The target was a FIVAR domain-containing protein from Staphylococcus aureus, possibly a single domain of it: KVQAAQTKINEAKALLQNKEDNSQLVTSKNNLQSSVNQVPSTTGMTQQSIDNYNAKKREAESEITAAQRVIDNGDATAQLISDEKHRVDNALTALN

The starting design was a 92-residue minibinder: SPNGPDTPEVRKLRRQVRSQLQQLRPILIKLRKRVEKMGIPGNKRTFRAIMAKFDYIVMLFEAGANLNDILDLLLDLLDEVIDLIKTMIAQN

Predicted starting complex, target first:
């Protein structure tokens, strides 16, 4: 009985950790998606500035896809989730 | 005595049950925060029932109740905790 209870405690702990870690990544991904969905004014921009923005937008879209893959991965480690969140946040900063 | 003589085996079992109750407390604190954040009334009701059962088990443990009976209650409570967590994951 003690071992069975310990197994259940460990399962509950793991489930809560994965949910919390994924929730932070989901929030970061949704923020990036919102920024990607905004259409900036190009008035007064050079073609180089427009091309640079579009390149960062493509990178942001790639990170949204990668983030969703990590979110859907039920076996992702806390480190993998944290690393992907960092990349998503960096892409958001670069796009803004 | 509800556990019979205080043998080394009974003392070990008591330490193991104490440790498990101590491990469960921070899990329940974290779960409470997530239940409140999600704000779904059914989850709040289920969590309140879980806390009442946990408090009852702690009370029995402190009163020196039979450790095997405590473990049976603890196993049932843990199933309810896991079920709530899985329910919340599916609601996301």
């Amino acid at each position: 009985k003690v071992q069975a209870a310990q197994t259940k405690i460990n399962e509950a702990k793991a489930l809560l950790q994965n949910k919390e870690d994924n929730s932070q990544l989901v929030t970061s991904k949704n923020n990036l998606q919102s920024s990607v969905n905004q259409v900036p004014s190009t008035t007064g921009m050079t073609q180089q500035s427009i091309d640079n923005y579009n390149a960062k937008k493509r990178e942001a879209e790639s990170e949204i896809t990668a983030a969703q893959r990590v979110i859907d991965n039920g076996d992702a480690t806390a480190q993998l989730i944290s690393d992907e969140k960092h990349r998503v946040d960096n892409a958001l900063t670069a796009l803004n | 005595s509800p556990n019979g003589p205080d043998t080394p085996e009974v003392r070990k079992l008591r330490r193991q049950v104490r440790s498990q109750l101590q491990q469960l407390r921070p899990i329940l604190i974290k779960l409470r925060k997530r239940v409140e954040k999600m704000g779904i009334p059914g989850n709040k009701r289920t969590f309140r029932a879980i806390m009442a059962k946990f408090d009852y088990i702690v009370m029995l443990f402190e009163a020196g109740a039979n450790l095997n009976d405590i473990l049976d209650l603890l196993l049932d409570l843990l199933d309810e905790v896991i079920d709530l967590i899985k329910t919340m994951i599916a609601q996301n």

The site was a largely helical face of the target, where the nonpolar V2, A4, A5, I9, A12, L15 and L16 lay among charged residues. The binder met it with two helices. Helix 1 hydrogen-bonded to the target's Q6 through Q20 and Q23, and reached its E20 through K30 and R34. Helix 3 laid L71, L75, L78, I82, I85 and I89 along the face, while D72, D79 and K86 formed salt bridges with the target's K1, K8 and E11, respectively. All structures and effects on binding described here were computed, not measured, and may be mistaken. Each mutant was compared with the baseline, the best design up to that point.

The first mutant, Q23→T, L71→W and L75→W, was predicted to bind far more weakly than the starting design. The model could not place it reliably, so its contacts were unknown. The binder's leucines had covered the target's K1, V2, A4, A5 and K8, and two tryptophans may have been too bulky there, while threonine may have been too short to reach the target's Q6.

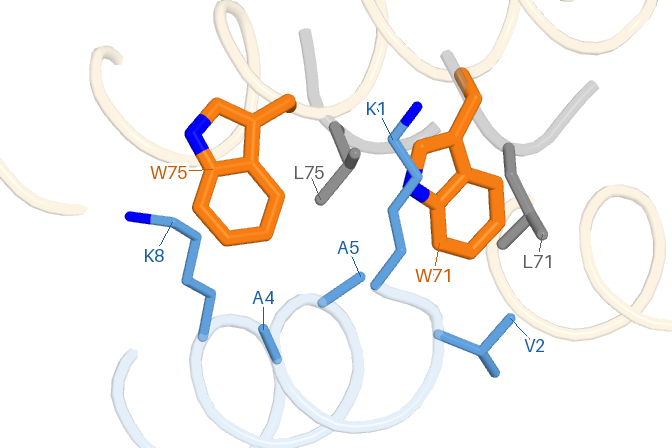
Edits L75→W and L71→W by the target's K1, V2, A4, A5 and K8, with old side chains gray, new ones orange and target residues blue. The close-ups each come from a single predicted structure, whose polar contacts are dashed; the text counts only contacts that most of the models share.

Together, M38→H, L75→F and V81→W were predicted to be very damaging. The binder's F75 kept the leucine's partners, W81 settled against the target's A12, and H38 grazed its K19. The binder's K30 lost its salt bridge, but the contacts did little to explain so large a decline.

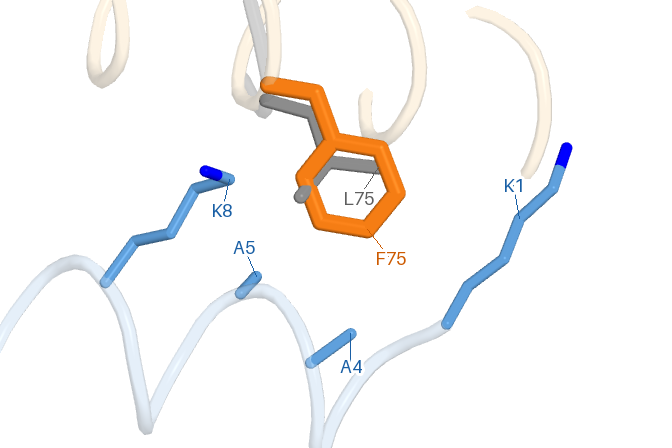
Edit L75→F beside the target's K1, A4, A5 and K8.

With Q16→Y, K30→V and L75→F, the design was predicted to bind worse. Short, uncharged V30 could not pair with the target's E20 and scarcely reached its L16, while F75 lost the target's K8. The binder's Y16 gained a hydrogen bond to the backbone of the target's V2, but Q20 gave up its own, suggesting an exchange rather than a gain.

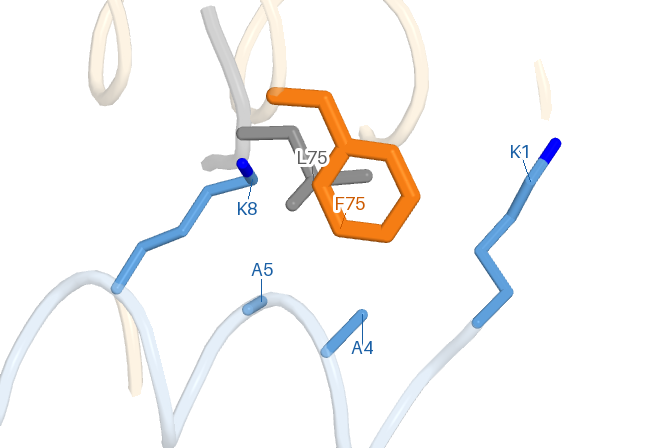
Edit L75→F with the target's K1, A4, A5 and K8.

The pair V10→E and R34→V was predicted to be harmless, though no improvement, and was not retained. Binder position 10 stayed off the interface. Valine gave up the arginine's hydrogen bond to the backbone of the target's L16 and its contact with E20, while the binder's M38 and N92 engaged the target's K19. The arginine thus appeared dispensable.

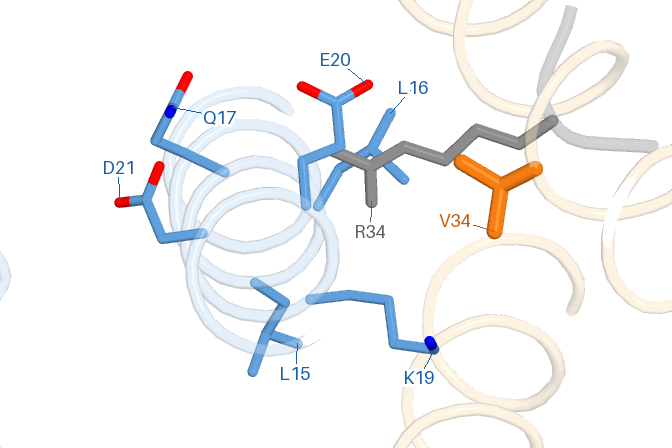
Edit R34→V near the target's L16, K19 and E20.

Q23→M, R34→Y and K86→E left predicted binding about the same. The binder's M23 traded a hydrogen bond for packing against the target's Q6, and Y34 hydrogen-bonded to its E20. The binder's E86 put a like charge beside the target's E11, and K30 also lost its salt bridge. Either those charge pairs mattered little or gains, including a hydrogen bond from the binder's N92 to the target's K19, offset them.

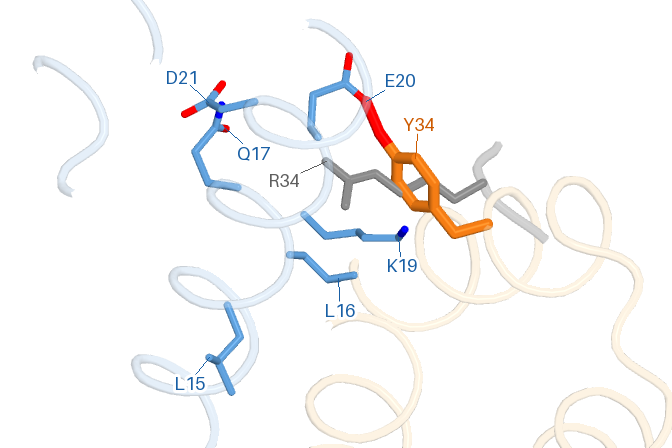
Edit R34→Y near the target's L16, K19 and E20.

A mutant carrying L71→V, L75→M and L78→F was much less likely to bind, by the model. The smaller V71 no longer reached the target's V2, M75 lost its K1, and F78 kept its A5, K8 and I9. All three replacements were nonpolar, which suggested that shape mattered here as well as hydrophobicity.

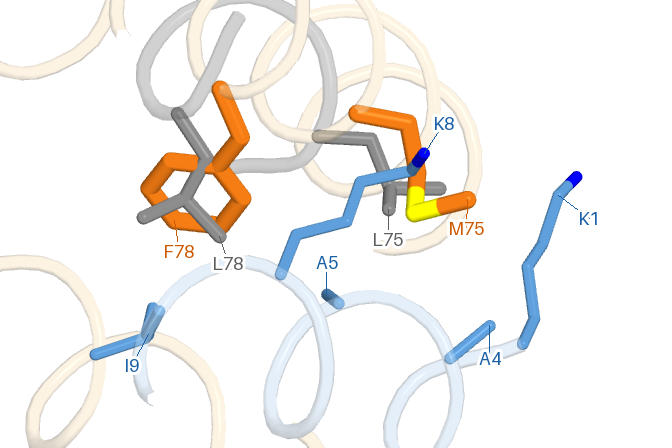
Edits L75→M and L78→F against the target's K1, A4, A5, K8 and I9.

The combination L71→Y, L75→Y and I82→F was predicted to bind far worse, and yielded no dependable arrangement of the complex. The original aliphatic side chains had covered the target from K1 to A12. Its alanines leave a shallow surface, and three rigid rings may have held the helices apart.

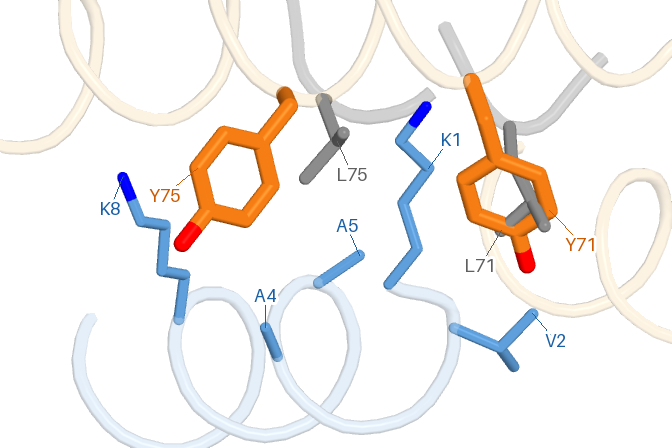
Edits L75→Y and L71→Y by the target's K1, V2, A4, A5 and K8.

R34→A, I82→E and N92→Q were predicted to be advantageous, and all three entered the baseline. The binder's terminal N92 had only brushed the target's K19. Glutamine, one methylene longer, hydrogen-bonded to K19, including its backbone, and to N22, and rested against S23. This anchor plausibly outweighed the costs, although no edit was tested alone. The binder's A34 lost nearly all contact, E82 touched the target's A12 and L15 but sat near its like-charged E11, and the salt bridges of the binder's K30 and K86 disappeared.

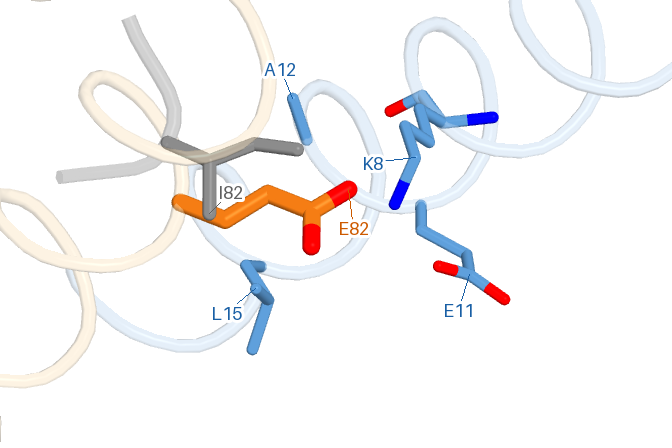
Edit I82→E among the target's K8, E11, A12 and L15.

Adding K86→D and I89→L gave a design predicted to bind more tightly, which became the baseline. The binder's K86, already without its salt bridge, had lain against the target's L15, which aspartate hardly reached. Leucine at 89 kept the target's K19 and added N22, while the binder's I85 lost the target's A12. Leucine branches farther from the backbone and favors helices more than isoleucine does, and either property may have helped.

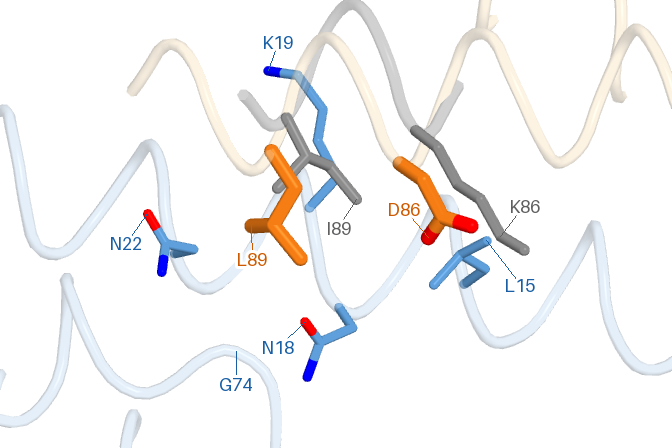
Edits I89→L and K86→D near the target's L15, N18, K19 and N22.

N68→K with Q92→M was predicted to be harmful. Binder position 68 remained marginal to the target's K1. Methionine still lay against the target's K19, N22 and S23 but made none of the glutamine's hydrogen bonds, and the binder's L89 lost N22. New packing elsewhere apparently failed to compensate, consistent with this polar patch preferring a polar partner.

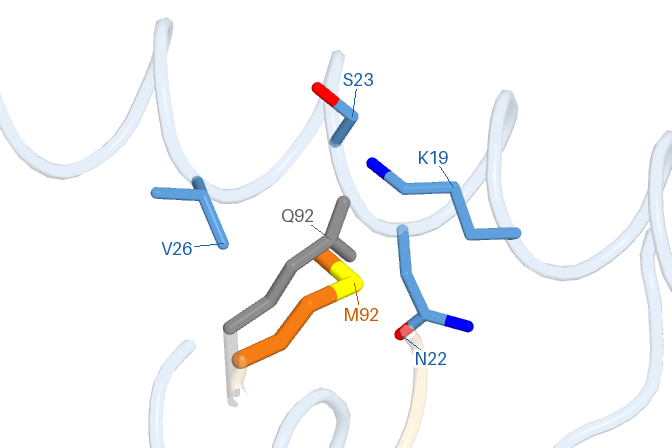
Edit Q92→M beside the target's K19, N22, S23 and V26.

The model made binding much less likely for Q16→Y with L75→I. Tyrosine merely preserved the binder's contact with the target's V2, whereas isoleucine kept A5 and K8 but lost A4. At the far end, the binder's L89 and Q92 both lost their hold on the target's N22, so a change in local fit may have shifted the whole helix.

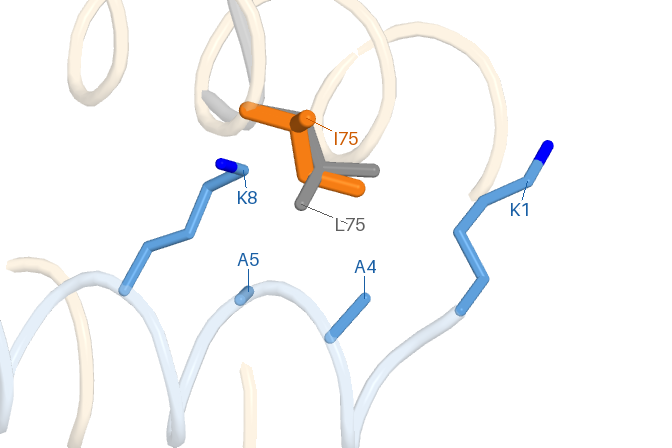
Edit L75→I with the target's K1, A4, A5 and K8.

Predicted binding was far weaker after Q16→F, Q20→W and L78→M. The binder's F16 stayed on the target's V2. Its W20 kept a hydrogen bond to the target's Q6 and spread onto A5, but lost the bond to the V2 backbone. Meanwhile the binder's M78 lost the target's A5, and L71 lost V2. The large ring may have intruded on helix 3's packing.

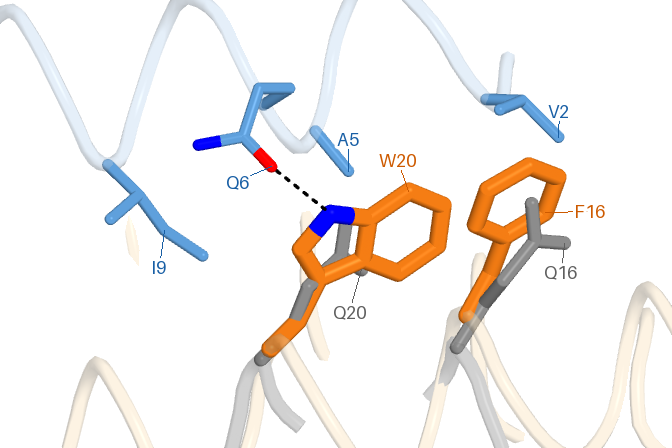
Edits Q20→W and Q16→F by the target's V2, A5, Q6 and I9.

L75→W and Q92→Y were predicted to be strongly damaging. The binder's Y92 kept hydrogen bonds to the target's K19 and extended to V26 and I71, but no longer hydrogen-bonded to N22. Tryptophan lost the target's A5. Neither the wider reach nor a new salt bridge between the binder's E82 and the target's K8 appeared to make up for these losses.

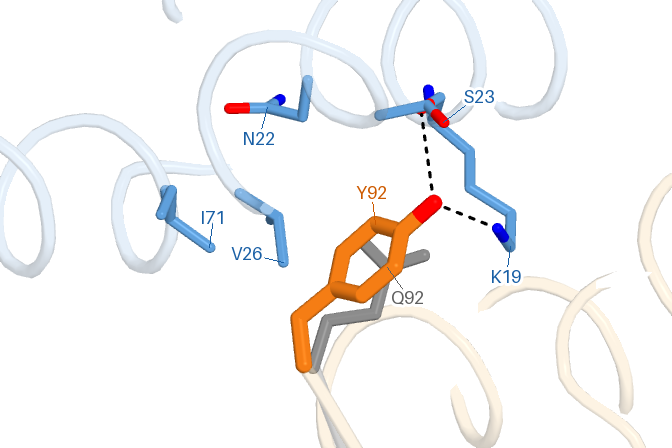
Edit Q92→Y among the target's K19, N22, S23, V26 and I71.

The mutant with L75→K, L78→H and E82→A was predicted to bind much worse, and its position on the target was uncertain. The leucines had covered the target's A4, A5, K8 and I9. Polar replacements probably weakened that nonpolar core, with lysine also bringing positive charge near K8. Alanine removed the binder's like charge near the target's E11, with no evident rescue.

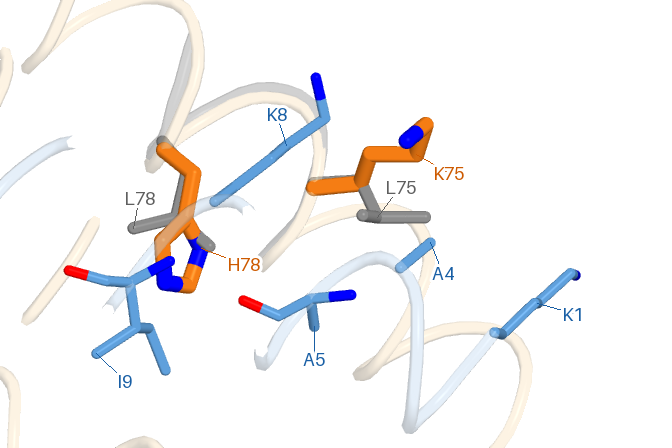
Edits L75→K and L78→H, laid onto the baseline's pose, by the target's K1, A4, A5, K8 and I9.

For Q20→R, L75→F and D86→P, the prediction was weaker binding. Arginine kept the hydrogen bond to the target's Q6 but not that to the V2 backbone. The binder's F75 added the target's K1, yet L71, L78 and E82 lost the target's V2, A5 and A12, respectively. Proline touched the target's L15, but it lacks a backbone amide hydrogen and may have strained helix 3.

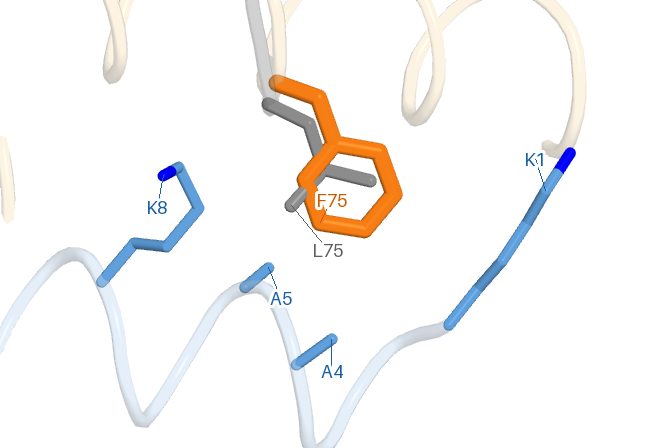
Edit L75→F alongside the target's K1, A4, A5 and K8.

Q16→R and D86→W were predicted to be tolerated, without a gain that would displace the baseline. Arginine lay against the target's V2 as glutamine had, and tryptophan made fuller contact with its L15. Both binder positions seemed to have room for larger side chains.

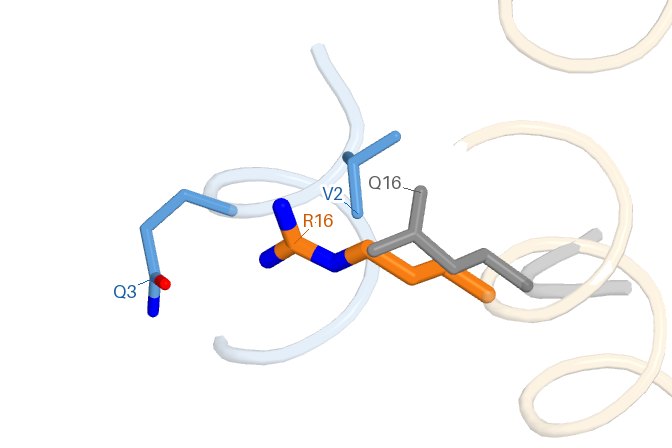
Edit Q16→R beside the target's V2 and Q3.

The best design overall carried R34→A, I82→E, K86→D, I89→L and N92→Q. It had a confidently modelled interface and was predicted to bind far better than the starting design: SPNGPDTPEVRKLRRQVRSQLQQLRPILIKLRKAVEKMGIPGNKRTFRAIMAKFDYIVMLFEAGANLNDILDLLLDLLDEVEDLIDTMLAQQ

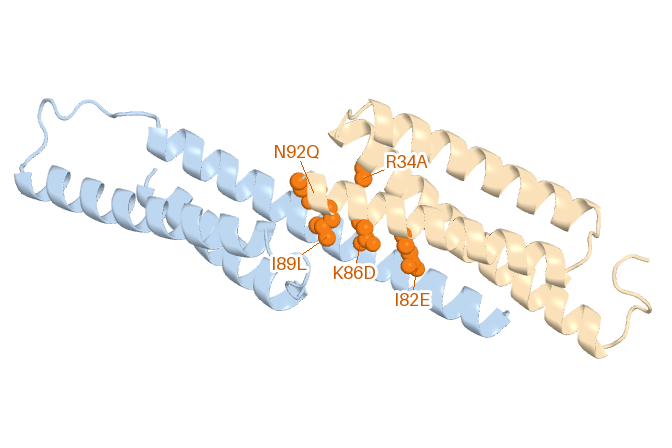
The final complex, with the target pale blue, the binder pale orange and side chains that differ from the start as orange spheres.

The predictions favored a binder with a close-fitting aliphatic core and polar anchors at both ends. Leucines at binder positions 71, 75 and 78 covered the target's V2, A4, A5 and I9, flanked by D72 and D79 paired with its K1 and K8. Every mutant that replaced L75 was predicted to bind worse, although each carried other edits too. At one end, the binder's Q20 and Q23 hydrogen-bonded to the target's Q6, with Q20 also holding the V2 backbone. Farther along, the binder's L31 and I85 covered the target's L16. At the other end, the preferred designs offered the target's K19 and N22 a leucine at 89 and a hydrogen-bonding glutamine at 92.

Binder positions 16, 34 and 86 appeared more permissive, and salt bridges to the target's E11 and E20 were dispensable. The predictions argued against bulky aromatics, polar residues or even reshaped nonpolar side chains in the leucine core, against proline within helix 3, and against trading the hydrogen bonds of the binder's Q20 and Q92 for broader packing.